Q: The target is an SDR family NAD(P)-dependent oxidoreductase from Gordonia: MMIGMHTAKHSFTDTVLVVTDGSPRSRTVIDQVLRSGRNAVVAGRHTRDLVSYVDAAVHDQVWAVVCDPADPTQIEALIERAATTMGPVIMVVDPAGQLHDVHSADRHVA

The starting antibody Fv, with heavy (HC) and light (LC) chains each numbered sequentially, is: VH: EVQLVQSGAEVKKPGASVKVSCKASGYTFTNYEIHWVRQAPGQGLEWIGGIIPRNGNTYYRRKFQGRVTMTADTSTSTVYMELSSLRSEDTAVYYCARQGGPIQNLYDPLYYWGQGTLVTVSS VL: DVQVTQSPSSLSASVGDRVTITCRSSQSLYVSGLGNALSWYLHKPGKAPQLLIYDASTRASGVPDRFSGSGSGTDFTLTISSLQPEDFATYYCLQTKNYPYTFGQGTKVEIK

A model of the two together, with the target as the first chain:
Amino acid sequence: MMIGMHTAKHSFTDTVLVVTDGSPRSRTVIDQVLRSGRNAVVAGRHTRDLVSYVDAAVHDQVWAVVCDPADPTQIEALIERAATTMGPVIMVVDPAGQLHDVHSADRHVA
Amino acid sequence: EVQLVQSGAEVKKPGASVKVSCKASGYTFTNYEIHWVRQAPGQGLEWIGGIIPRNGNTYYRRKFQGRVTMTADTSTSTVYMELSSLRSEDTAVYYCARQGGPIQNLYDPLYYWGQGTLVTVSS
Amino acid sequence: DVQVTQSPSSLSASVGDRVTITCRSSQSLYVSGLGNALSWYLHKPGKAPQLLIYDASTRASGVPDRFSGSGSGTDFTLTISSLQPEDFATYYCLQTKNYPYTFGQGTKVEIK
């Protein structure tokens, strides 16, 4: 539990967590999220799959984060952190099937 | 080139407040957390808290809860730390630091540091 | 809170000496797939702290090869293989796995 955390009130923009493998399918999903006006958290195990999102023109909508998608506790922590960093995570999308426990991730979304 | 430039030294009386600024440049301001660390004379480094500039959310160490306020201004790429009800033990050099390098994870180090701001609280 | 304890609190050494500083955490700092959430910093009076090592063993950009880090879980070591005049400073470890982030108390490396 983080003592002393303050949550500022902002206009809320919904966030989608996309677990990427760097594939064209994953990139298409991320593009669709961004075109819908939502924020994207792009999570992946390998930095090479994330670097294109660090300097992109849409950098205000995208947070690229290295994590181990096979570790449910990291996915839970990321969803919680994304909610405080970007906005409520309303959906987790896993185009390549990297999550070991999709139902657990779904239970942590807003 | 990532830079964090802090405001100048301050001299304050006990009971006053101080507000230190940290202006960021050379990177996408809203993508990285800024944390504050201080060092009192003869003491080690002490983490105070951090701020998420995109939405203004903050994390404070318990001992500072109620006395510290961190804010961010995305239009000027500047974070502020205000410490109120100052005591002599608050005399310290205060540093801002950016968490993370170009590719982040949730556990990154404090990668880039400001030059420090001396705050002196004299009785 | 995660407690982080450094040893020794201070040491005296000569240029060219091998210096070893340890950092022990009350909880494991290992993060599956990512490594250890422990970093080492050098701090001189009047200057900003400088990141030396992150992820327990990865040297930050521009840091000389004489600095190395090792360890995992709860026990970590910073080694300076051949101490240089500019290395006389205070060294800190920092854990960033759990809030609040906590520094070790510091190790002052002094000229003998």

A: Every structure and outcome here is a computed prediction, and none comes from measurement.

Q: What's LC L34G likely to do to binding?

A: Likely diminish it, so the starting sequence remains the working design. LC L34, in CDR-L1, rests against target V66, C67 and Q74. With glycine, the binder cannot be placed reliably on the target. Glycine removes the hydrophobic side chain and loosens the backbone, and either could account for the loss.

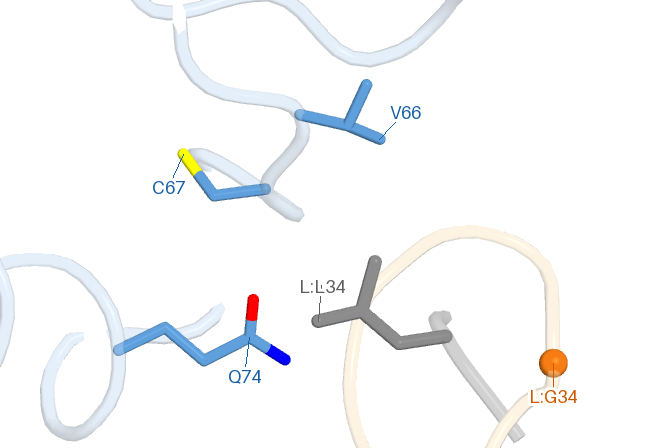
LC L34G, with the old residue in gray, the new one in orange, and target V66, C67 and Q74 in blue. Dashes in these pictures mark polar contacts in a single prediction; some don't hold up in repeat predictions, and the text doesn't count them.

Q: How does HC N31P rate as a change to binding?

A: Highly beneficial, most likely, and it enters the working design. The CDR-H1 asparagine only grazes target H59, V62 and W63, and proline just brushes target A57. Hydrogen bonds appear elsewhere, from HC N55 to the backbone of target T85 and from HC Q104 to target W63. Proline restricts the backbone, so it may help by holding the loop in a favorable shape.

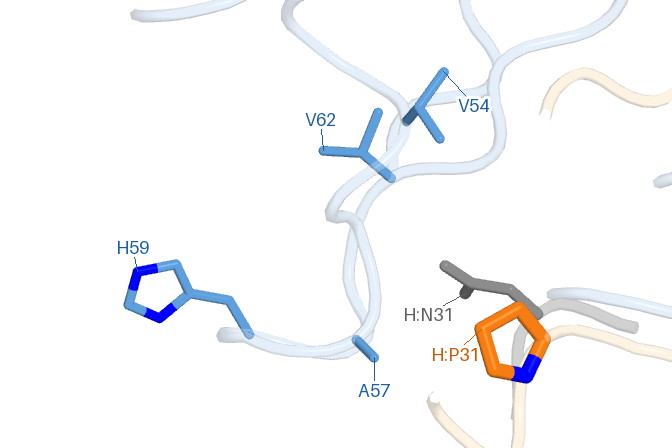
HC N31P with target V54, A57, H59 and V62.

Q: Does the HC Q104M variant gain or lose affinity?

A: It is predicted to lose a great deal. HC Q104, in CDR-H3, hydrogen-bonds to target W63 and pairs backbone to backbone with target V66. Methionine leaves the binding arrangement uncertain. It has a similar length but no amide, which suggests that the polar tip matters here.

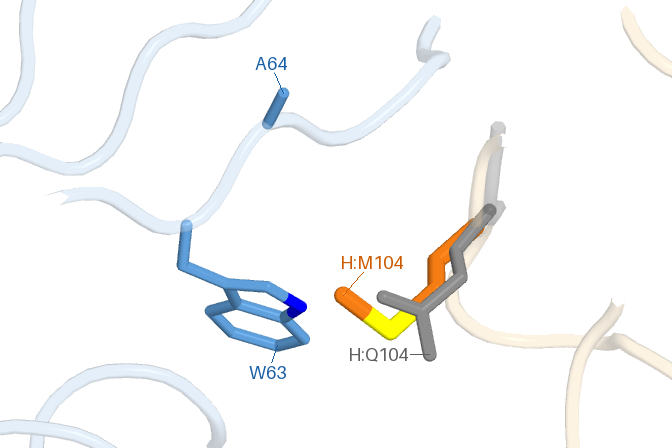
HC Q104M beside target W63 and A64.

Q: Does LC S32T disrupt association with the target?

A: Yes, severely, in the prediction. This CDR-L1 serine hydrogen-bonds to target D68, lies against target D71 and makes a backbone hydrogen bond with target Q74. No dependable complex emerges with threonine. The hydroxyl is still there, so the added methyl may crowd this polar spot or turn the hydroxyl away from its partner.

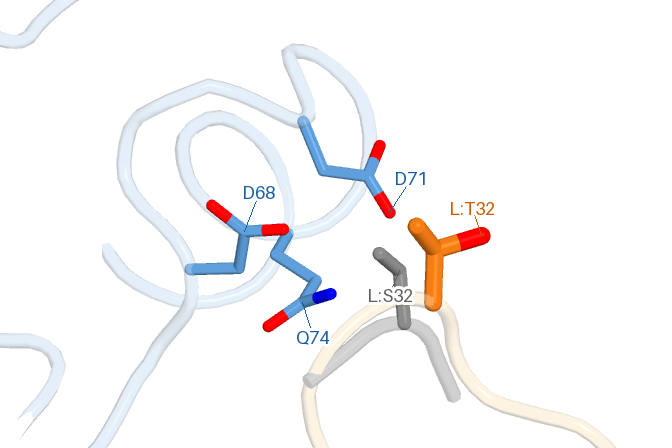
LC S32T with target D68, D71 and Q74.

Q: Would LC L34T make this a weaker binder?

A: Yes, a much weaker one is expected. In the working design the leucine contacts target V66 and C67, whereas the threonine variant has no clear placement. Threonine is shorter, more polar and branched near the backbone, so it probably cannot cover that nonpolar patch as leucine does.

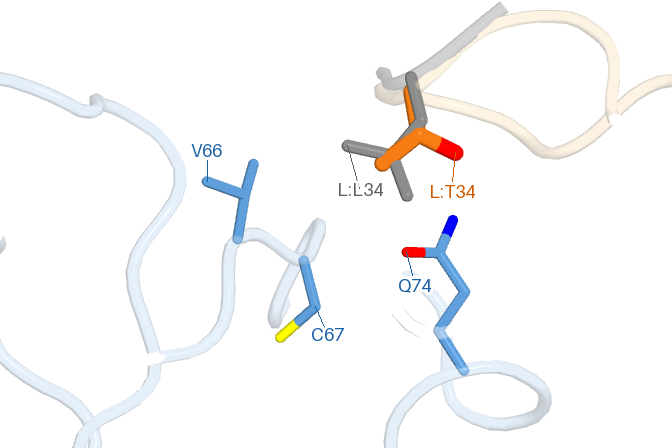
LC L34T near target V66, C67 and Q74.

Q: Determine whether binding rises after HC R54Y.

A: No, predicted binding falls sharply. HC R54, in CDR-H2, lies against target D60 and M86, forming a salt bridge with that aspartate and a hydrogen bond to its backbone. The tyrosine variant's contacts are too uncertain to describe. A rigid, neutral ring seems a poor substitute for a flexible, positive side chain beside an acidic residue.

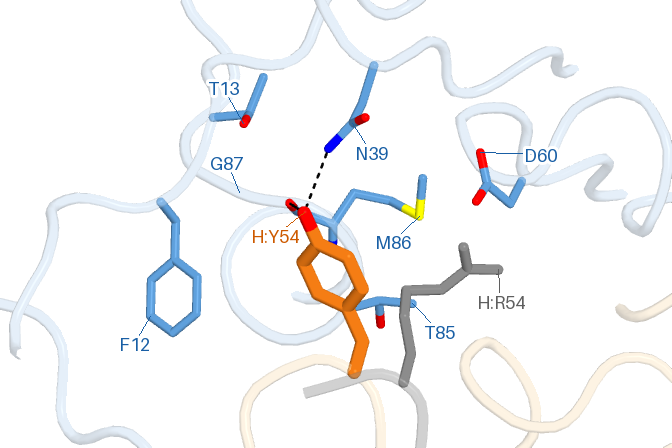
HC R54Y among target residues including N39, D60, T85 and M86.

Q: What's HC Q104F likely to do to binding?

A: Likely diminish it greatly. Glutamine's hydrogen bonds with target W63 and V66 give way to a complex with no trustworthy geometry. Phenylalanine could in principle stack against tryptophan, but like methionine it lacks the amide. Both results point to a need for polar bonding at this position.

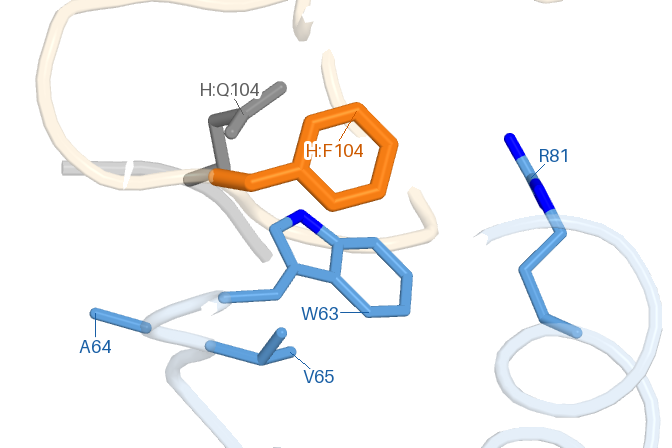
HC Q104F with target W63, A64, V65 and R81.

Q: Rate LC Y99F for its effect on binding.

A: Beneficial, most likely, and it joins HC N31P in the working design. The CDR-L3 tyrosine hardly reaches target R81, while phenylalanine settles against it. HC T30 also gains a hydrogen bond to target H59, HC R54 gains one to that residue's backbone, and HC N57 comes to rest on target T84. Shedding the hydroxyl may let the ring sit closer without burying a polar group.

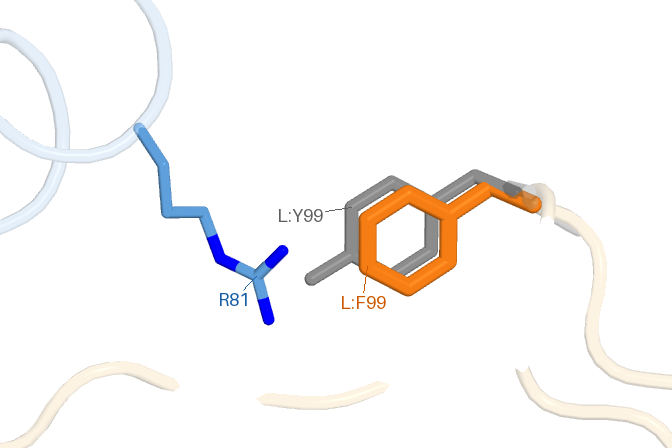
LC Y99F beside target R81.

Q: Tell me whether the HC E33M variant gains or loses affinity.

A: It loses heavily in computed affinity. The CDR-H1 glutamate forms a salt bridge with target R81, which neutral methionine only skims. The hydrogen bonds from HC T30 and HC R54 to target H59 disappear, and HC Q104 touches target W63 without bonding to it. HC Y59 gains a hydrogen bond to target T84, but that apparently cannot make up for the lost charge pair and other bonds.

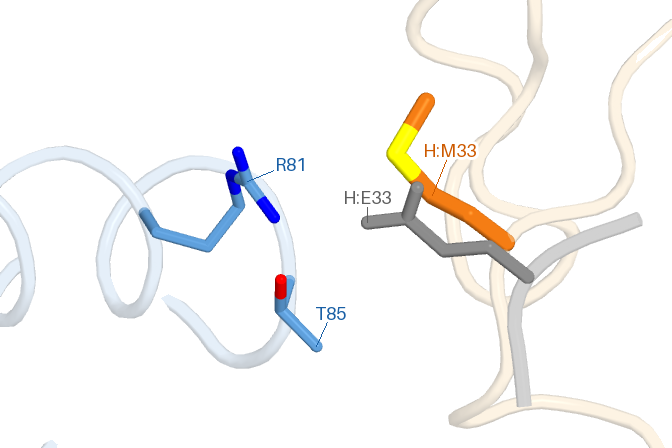
HC E33M with target R81 and T85.

Q: Does HC I34T disrupt association?

A: Yes, modelled association is weaker. Neither residue at this CDR-H1 position keeps contact with the target, yet the hydrogen bond between HC T30 and target H59 is lost. This side chain usually points into the antibody's core, so a smaller, polar one may give the loop less support.

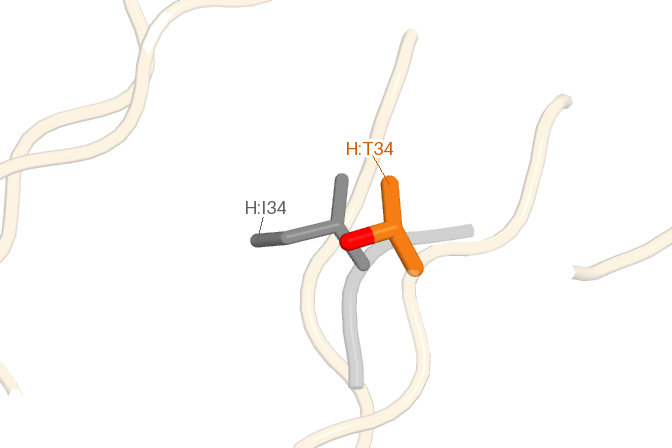
Close-up of HC I34T, with no target residue near enough to show.

Q: Is the binder weaker with HC T30K?

A: It is predicted to be stronger, in fact, and the working design takes on this mutation too. The CDR-H1 threonine hydrogen-bonds to target H59 and D60. Lysine trades those bonds for a salt bridge with target D60. Its reach and positive charge plausibly suit that carboxylate better than a short hydroxyl side chain does.

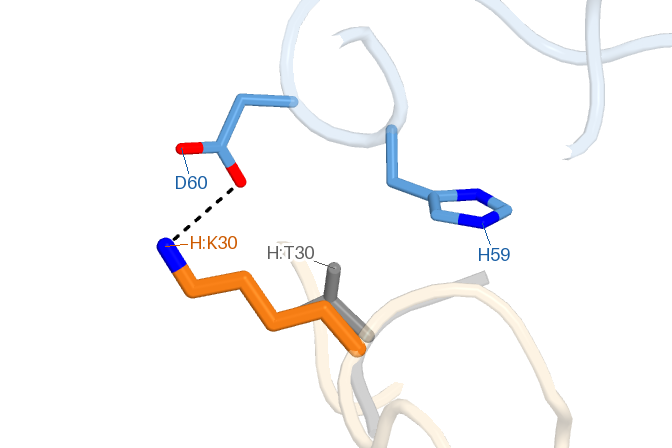
HC T30K near target H59 and D60.

Q: Does binding rise after HC N57Q?

A: No, it is expected to fall. The CDR-H2 asparagine sits against target T84 and hydrogen-bonds to its backbone, while glutamine keeps only the packing. HC N55 loses its bond to the target T85 backbone, HC Y59 its packing with target T84, and LC F99 its packing with target R81, although HC R54 gains contacts with target D60 and T85. The extra methylene probably pushes the amide out of position.

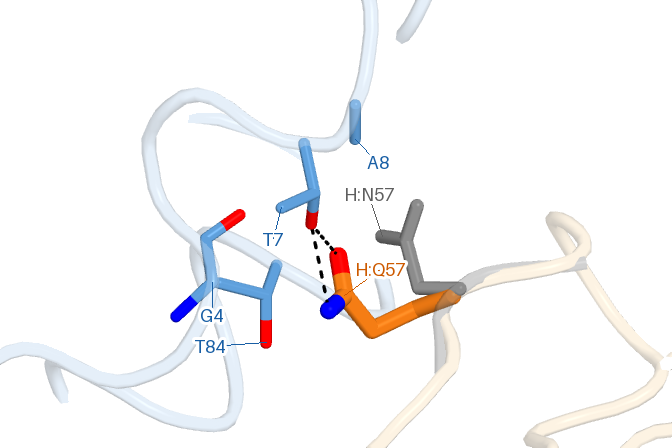
HC N57Q with target G4, T7, A8 and T84.

Q: What's LC L34G likely to do in the present working design?

A: Likely diminish binding by a wide margin. The leucine now leans only on target V66, yet with glycine the binder again finds no convincing fit. The mutations adopted so far do not appear to make this leucine dispensable.

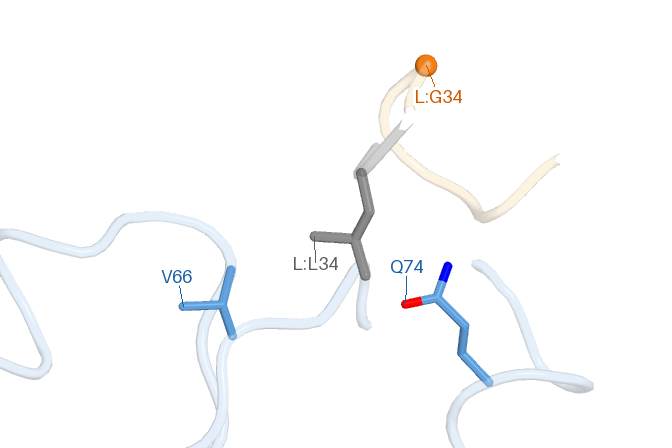
LC L34G laid onto the earlier design's pose, with target V66 and Q74.

Q: How does HC F29Y rate for binding?

A: Harmful, most likely. Neither ring makes lasting contact with the target from this CDR-H1 position. HC Y59 loses a hydrogen bond to target R81, while HC R54 gains bonds to target N39 and the target M86 backbone, and HC N55 meets target F12. These mixed changes do not explain the result, though a hydroxyl could disturb a site that is normally buried.

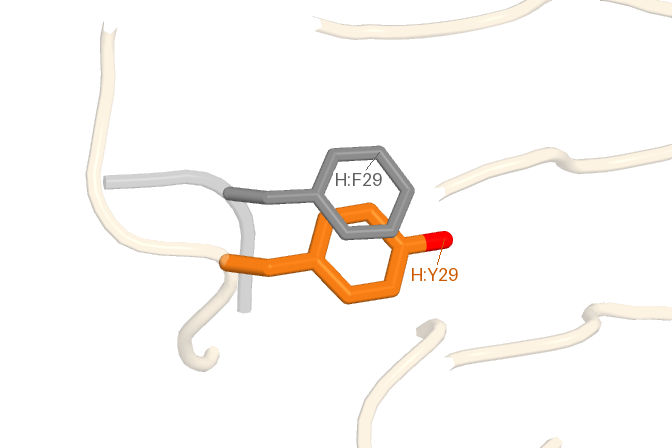
Close-up of HC F29Y, with no target residue within drawing range.

Q: Does the LC P100T variant gain or lose affinity?

A: It loses affinity, by prediction. Neither residue engages the target steadily from this spot in CDR-L3, but the binder shifts. HC I52 leaves target T84 and T85 for target W63, HC R54 leaves target M86, and HC N57 gains hydrogen bonds to target R81 and T85. Proline may maintain a loop shape that helps orient the whole Fv.

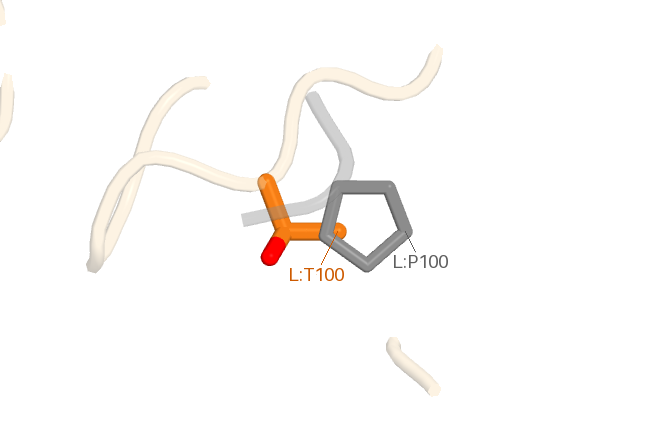
LC P100T, with the old binder laid onto the new pose and no target residue close enough to show.

Q: Does HC R54H disrupt association with the target?

A: Yes, the predicted disruption is large. Here arginine hydrogen-bonds to the backbone of target H59 and lies along target M86. Histidine touches target D60 and M86 but lacks that bond. Being shorter and mostly neutral, it suggests, as tyrosine does, that this site depends on arginine's reach and charged, hydrogen-donating tip.

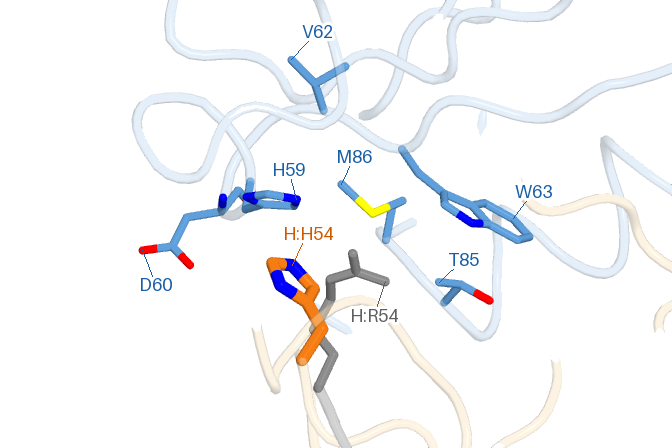
HC R54H among target residues including H59, D60 and M86.

Q: Which design is best overall?

A: The one carrying HC T30K/N31P and LC Y99F. It is predicted to bind far better than the start, with moderate confidence in the modelled interface.

Its sequence is: VH: EVQLVQSGAEVKKPGASVKVSCKASGYTFKPYEIHWVRQAPGQGLEWIGGIIPRNGNTYYRRKFQGRVTMTADTSTSTVYMELSSLRSEDTAVYYCARQGGPIQNLYDPLYYWGQGTLVTVSS VL: DVQVTQSPSSLSASVGDRVTITCRSSQSLYVSGLGNALSWYLHKPGKAPQLLIYDASTRASGVPDRFSGSGSGTDFTLTISSLQPEDFATYYCLQTKNFPYTFGQGTKVEIK

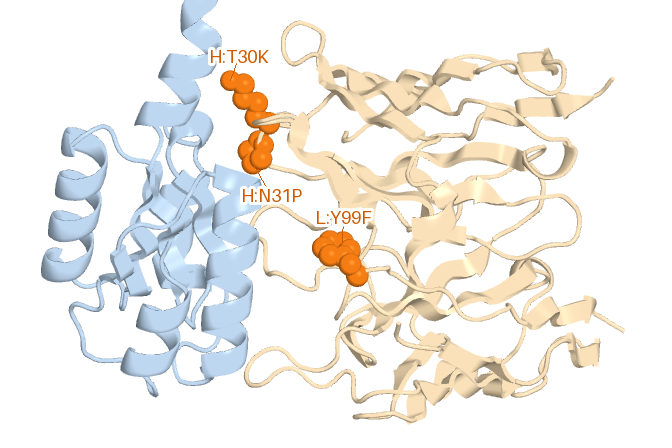
The whole final complex, with the target in pale blue, the binder in pale orange, and the side chains from HC T30K/N31P and LC Y99F as orange spheres.

Q: What does this target want from a binder?

A: The predictions favor matched charges, with glutamate at HC 33 for target R81 and lysine at HC 30 for target D60. They also favor arginine at HC 54, reaching the backbone around target H59 and D60. Closely fitted polar groups appear to matter too: glutamine at HC 104 for target W63, asparagine at HC 57 for the target T84 backbone, and serine at LC 32 for target D68.

For packing, they favor leucine at LC 34 against target V66 and phenylalanine at LC 99 against target R81. HC I103 covers target T47, V51 and V54, and HC L106 covers target W63, A77, L78 and R81, though no mutation tests those two binder positions.

They also favor residues that probably shape the loops, namely proline at HC 31 and LC 100, phenylalanine at HC 29 and isoleucine at HC 34. They weigh against shrinking LC L34, enlarging LC S32 or HC N57, putting tyrosine or histidine at HC 54, and replacing HC E33 or HC Q104 with nonpolar side chains.